Designing a minibinder against a four helix bundle protein

Our target was a four helix bundle protein from Ignavibacteria.

Target sequence: MDKQQLLNRTKIFALEIINFVSLLPNNNVGNIISRQILKSGTSIGANYRAACRAKSKDDFRYKIKIVEEEADETLYWLQLIFESKILTDVLVEKLIKEADELTAIFTSISKTSRNS

Starting minibinder: METALERLRRIASDDPDGIFRAYSAVVADPELAAEVEAKYREKRGNKDYDDESQLLAGIGVLLA

In silico complex, binder last:
């Protein structure tokens, strides 16, 4: 994997989240979760792009921490959706797996940037 | 002689490309890949990540 592949992977994930929120129920819970996950799920890629354009090592480290936080938040919302039984579809399990993997990747990048 | 961990730390840096230099080194070295996998399993157990995610996550655990 290289930087461009990870940029593309986070973009694909954002597009999947955009499509996914249409499956949530049109009620108070579904509408609130839709807004939260749409923001956090698309912010992963947006902030990773910004991190790749960082003008200093401190700027890079700061932006990567934001990416890690957004990935972890997105994972949390997906887990709530699945565990509350709002949606238990295979698509939710796939998105949970991807969000968990993205969280692990950005945690790794955050740790290597902090220890250098 | 430089250890696998020392080599990986030297290759990785706090720029956008550092983690990917480390990834490439791990892919090219079966002994290093085994060490990274062992560290991944120690921290994350038997999660069924894809191969690329597993290696990237393991590098972070090893270097932490």

All structures and binding outcomes here were computed, and none was measured.

The first design made the substitutions I19→T, R44→S and L56→I, and the predicted outcome, compared with the start, was a large loss. The binder's I19 had rested against the target's I109 and T112, its R44 against target A104, and its L56 against target M1 and I105. The variant could not be placed reliably. Shrinking or reshaping those side chains may have undone their hydrophobic packing, though we could not single one out. The start remained the working design.

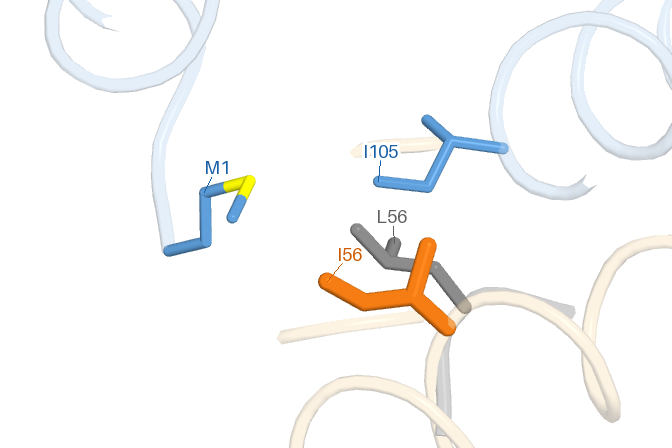
L56→I beside target M1 and I105, with the old side chain in gray, the new one in orange and the target's residues in blue. Throughout, dashed lines are the polar contacts of just the one model drawn; the description keeps to bonds found in a majority of the models.

Next came E52→F with L56→F, a variant predicted to bind less tightly than the working design. In the binder's fourth helix, F52 kept target M1 and reached I105, while F56 traded target M1 for I109. Elsewhere, contacts disappeared, including the backbone hydrogen bond from binder G60 to target S108. The rings found hydrophobic partners, but their bulk may have shifted the rest of the binder.

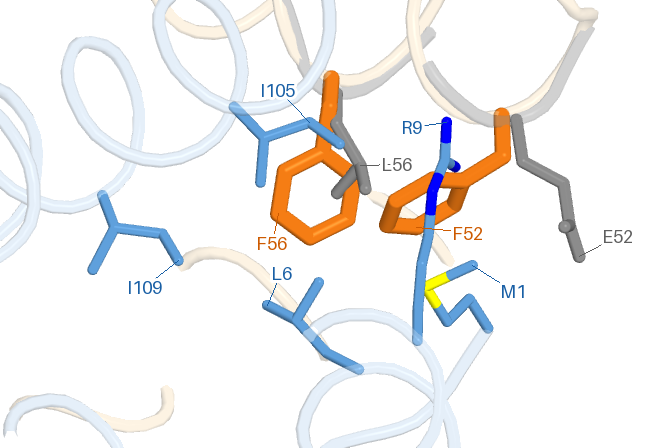
E52→F and L56→F with target M1, I105 and I109.

The design carrying P16→F and Y23→M bound worse in the prediction. The binder's loop proline had lain against target C52 and F60, whereas phenylalanine met S56, K57 and F60. Binder position 23 only grazed target M1 either way. Nearby, binder D14 stopped packing against target K57 and S113, so perhaps the compact, rigid proline had helped to seat this loop.

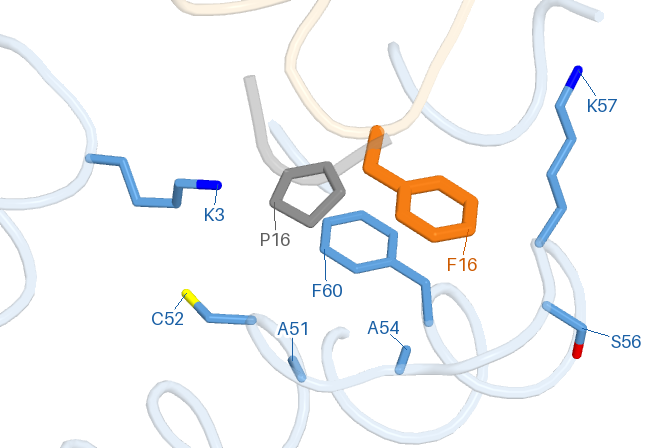
P16→F among target C52, S56, K57 and F60.

With E52→P and A57→S, the binder was expected to bind far less tightly. Both sites lay in its fourth helix, where E52 had leaned on target M1 and A57 had brushed target A104 and S108. No dependable complex emerged. Proline lacks the backbone NH that helices use for hydrogen bonding, which made it a plausible culprit, although the serine was not tested separately.

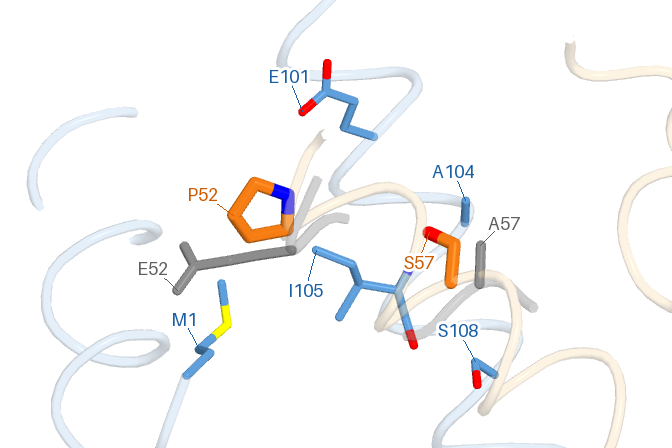
E52→P and A57→S near target M1, A104 and S108.

Then came I19→F alone, and the computed verdict was strongly beneficial. From the binder's second helix, isoleucine had touched target I109 and T112. Phenylalanine kept those and added S108, suggesting that its broad ring covered this stretch of target helix more fully. Binder A57 also settled against target A104, and binder D50 formed a salt bridge with target K97, although binder D14 and P16 gave up some packing. This became the working design.

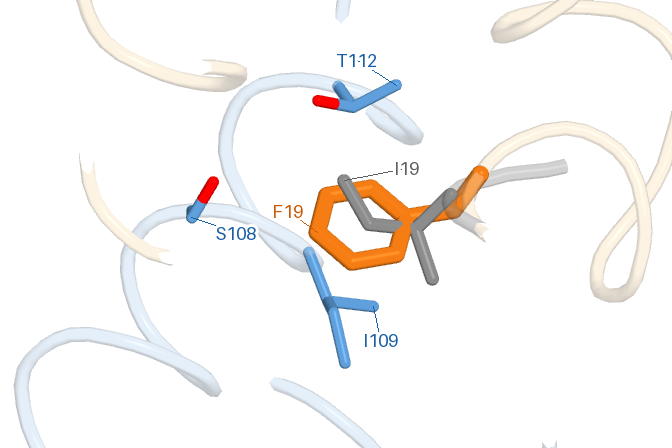
I19→F against target S108, I109 and T112.

For F20→I with D50→N, the predicted result relative to the new working design was a heavy loss. Binder F20 had spread across the target's M1, D2, K3 and L6, and binder D50 had paired with target K97. The variant had no trustworthy placement. Isoleucine offers less surface than a ring, and asparagine cannot form a salt bridge, but we could not tell whether either was responsible.

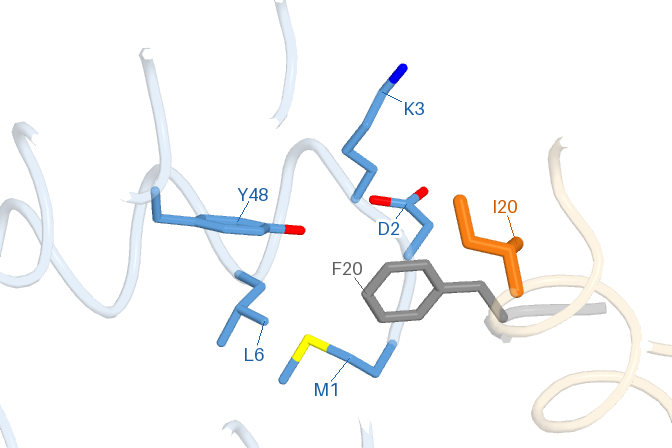
F20→I beside target M1, D2, K3 and L6.

A design with S13→T and S53→V was predicted to hold the target much less tightly than the working design. The binder's loop residue S13 had only skimmed target K57 and N115, but its S53, in the fourth helix, had hydrogen bonded to target R9 and E101. Valine has no hydroxyl to offer those charged partners. That might have mattered, though the new complex was too uncertain to interpret.

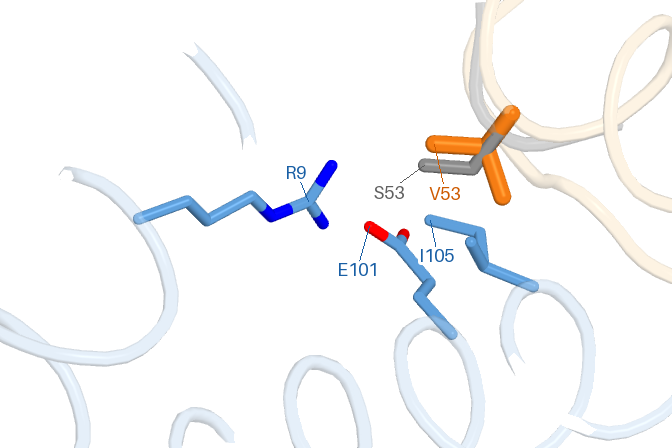
S53→V with target R9, E101 and I105.

The I59→L variant bound far worse in the model. In the binder's fourth helix, I59 had made only glancing contact with target S108 and T112, and leucine made no consistent contact at all. Losing so little did not explain so large an effect.

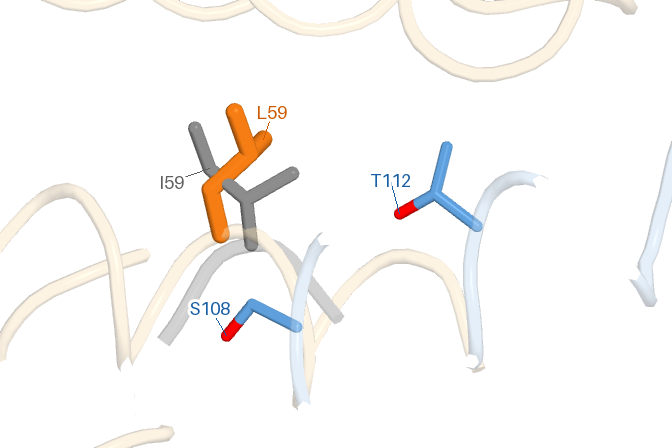
I59→L near target S108 and T112.

With S13→T, E35→R and S53→V together, binding was expected to be much weaker. Binder E35, in the third helix, had no lasting contact with the target, and the variant found no convincing position. Reversing that charge did not rescue the other two substitutions, which again removed the hydroxyl facing target R9 and E101.

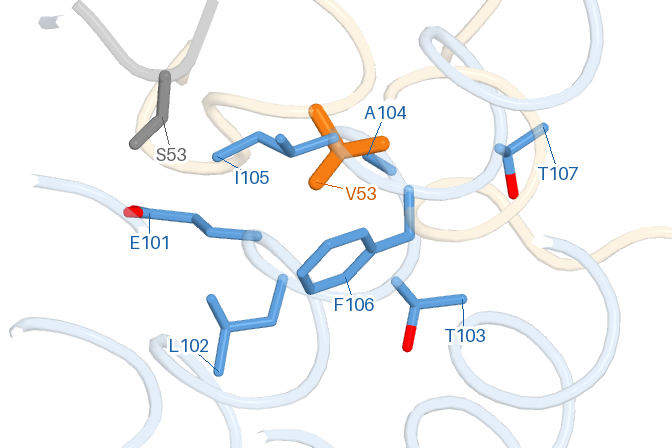
S53→V alongside target E101, A104 and I105.

S53→V was then assessed by itself, and the computed verdict was strongly detrimental. There was no reliable complex to inspect, but valine alone was enough to cause the drop. In the working design, binder S53 bonded to target R9 and E101, while binder D50 held a negative charge close to that same glutamate. In those surroundings, the serine's hydrogen bonds were apparently hard to spare.

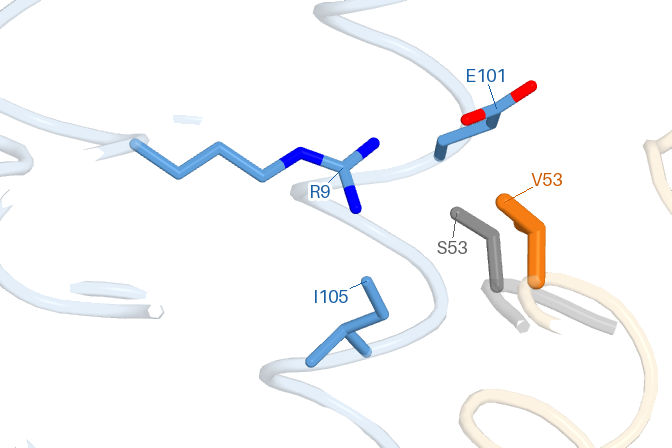
S53→V shown with target R9, E101 and I105.

The predicted outcome for F19→I, F20→L and D48→G, set against the working design, was a large loss. The binder gave up the ring on target S108, I109 and T112 and the ring at the target's N-terminus, while its D48 had only lightly touched target K97 and E101. The variant's placement was unresolved. Undoing the earlier gain at position 19 probably contributed, and glycine may also have loosened the loop.

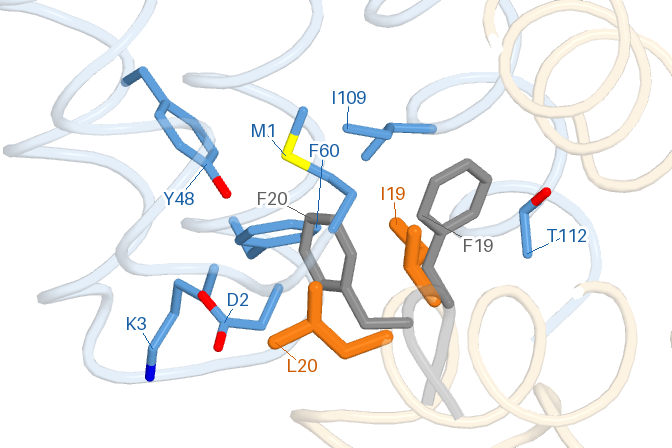
F19→I and F20→L with target M1, D2, K3, I109 and T112.

The E52→D and S53→V design was predicted to bind far less tightly than the working design. Binder V53 sat against target E101 and I105, without the serine's hydrogen bonds. Binder E52 had packed against target M1 and hydrogen bonded to its backbone, whereas the shorter aspartate hardly reached it. The added hydrophobic contact seemed too little to repay those losses.

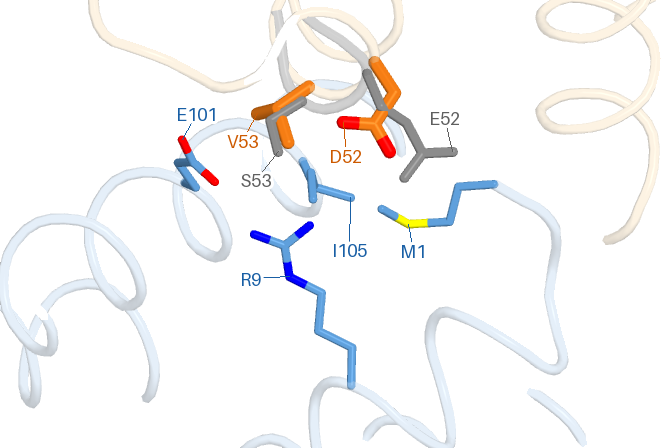
E52→D and S53→V beside target M1, R9, E101 and I105.

The variant combining Y49→L and I59→V was modelled as a much worse binder. The binder's loop residue Y49 had lain across target D100, E101 and A104 and hydrogen bonded to D100, while its I59 had scarcely met the target. No credible arrangement was found. Leucine lacks both the ring and the hydroxyl of tyrosine, but position 59 had already proved sensitive, so either substitution could have mattered.

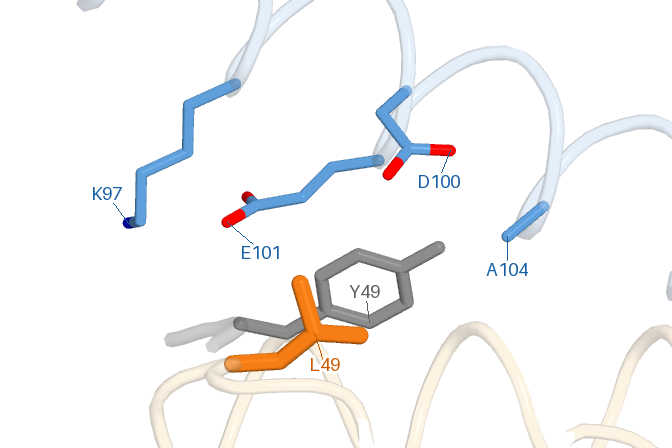
Y49→L among target K97, D100, E101 and A104.

With S13→T, D50→S and S53→V, the binder was expected to bind more tightly. Binder S50 kept the backbone hydrogen bond to target E101, losing the salt bridge to target K97 but also the like charge beside E101. Binder V53 packed against target E101 and I105. Binder T13 had no steady partner, although its neighbour D14 gained a salt bridge to target R61 and packing against K57 and S113.

This design differed from the earlier S13→T and S53→V pair only by D50→S, so that substitution made the difference in this background. One reading was that valine became acceptable beside target E101 once the repulsion from binder D50 was gone. Whether valine itself helped stayed unknown. All three substitutions passed into the working design.

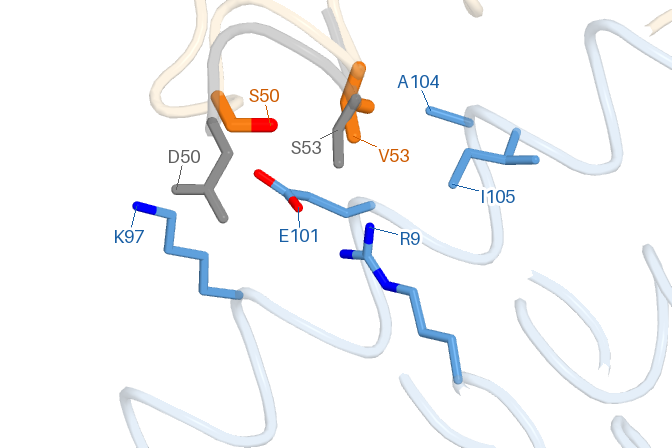
D50→S and S53→V with target R9, K97, E101 and I105.

For S24→D with R44→Y, the computed verdict was beneficial. Binder position 24 made no persistent target contact before or after. In the binder's third helix, R44 by now had none either, whereas tyrosine lay against target A104. Alanine's small methyl group leaves room for a ring to approach, making this the likelier source of the gain, though the two were not separated. Both joined the working design.

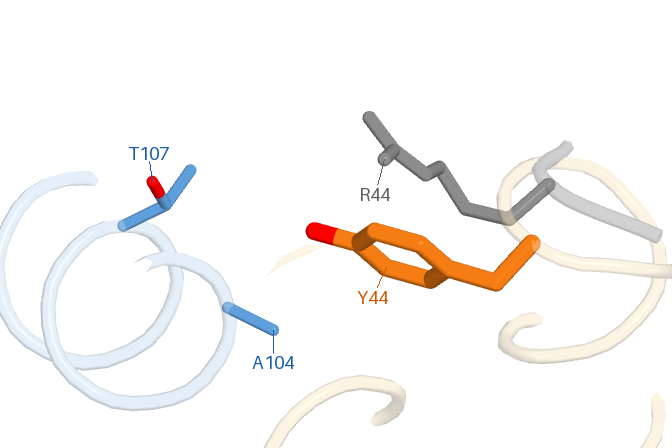
R44→Y beside target A104 and T107.

The predicted result of F20→I with A64→D, next to that working design, was a steep loss. Binder I20 still touched target M1 and D2 but no longer reached K3 or L6. At the binder's C-terminus, D64 packed against target K111, which alanine had only brushed, and formed a salt bridge with target R114. Those additions at a chain end apparently could not replace the ring's coverage.

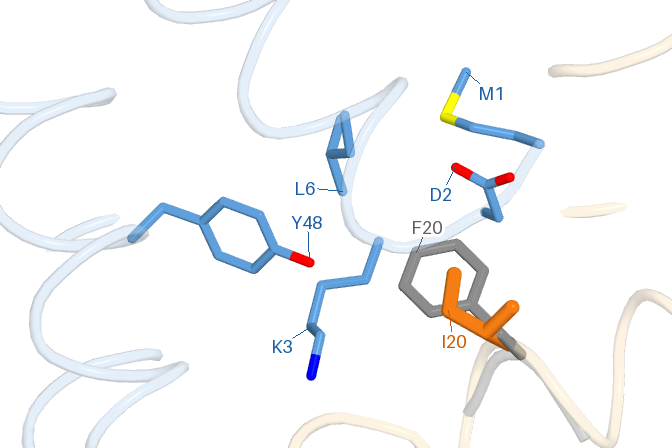
F20→I with target M1, D2, K3, L6 and Y48.

The F20→Y and L56→E design was predicted to bind less tightly than the working design. Binder Y20 retained target M1, D2, K3 and L6, and binder E56 retained target M1, I105 and the backbone hydrogen bond to S108. The contacts alone therefore gave no explanation. Pressing a carboxylate against hydrophobic side chains may have been costly, as may the ring's added hydroxyl. Neither substitution was kept.

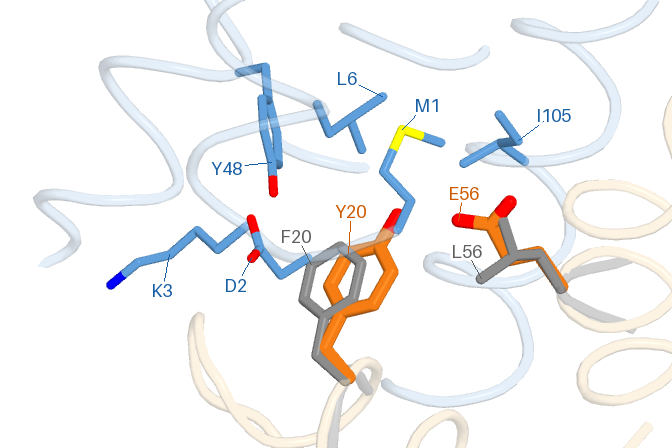
F20→Y and L56→E among target M1, D2, K3, L6 and I105.

The best design overall thus carried S13→T, I19→F, S24→D, R44→Y, D50→S and S53→V. It was predicted to bind far better than the start, and its interface was modelled with confidence.

Final sequence: METALERLRRIATDDPDGFFRAYDAVVADPELAAEVEAKYREKYGNKDYSDEVQLLAGIGVLLA

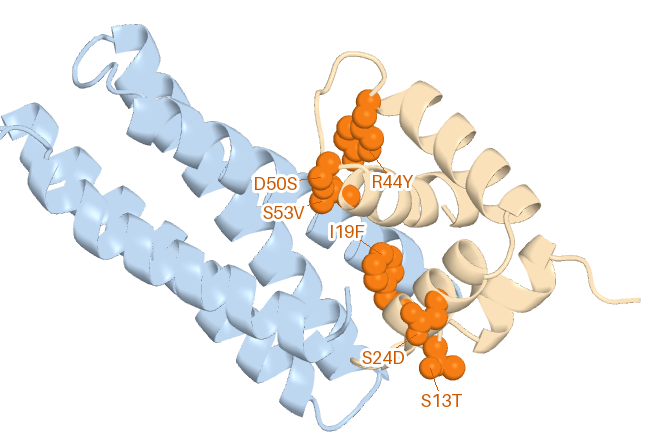
The whole final complex, with the target in pale blue, the binder in pale orange and the side chains that differ from the start as orange spheres.

So what did this target want? The predictions favored aromatic rings on the binder: most clearly F19 over target S108, I109 and T112, and, on the evidence of combined substitutions, F20 across the target's N-terminus, Y44 on target A104, and Y49 by target D100 and E101. They also favored keeping binder L56 against target M1 and I105, binder E52 within reach of target M1, and a compact binder P16 by target C52 and F60. Salt bridges from binder D14, D17 and K47 to target R61, K3 and D100, respectively, accompanied this packing, though those positions were never varied.

Near target E101, the predictions favored treating binder positions 50 and 53 together, accepting valine at 53 with a neutral serine at 50 but not with aspartate. They disfavored leucine at binder position 59, however slight its contact looked. They also ran against designs that removed the ring at binder position 20, put proline into the fourth helix, or gave position 56 extra bulk or a charge.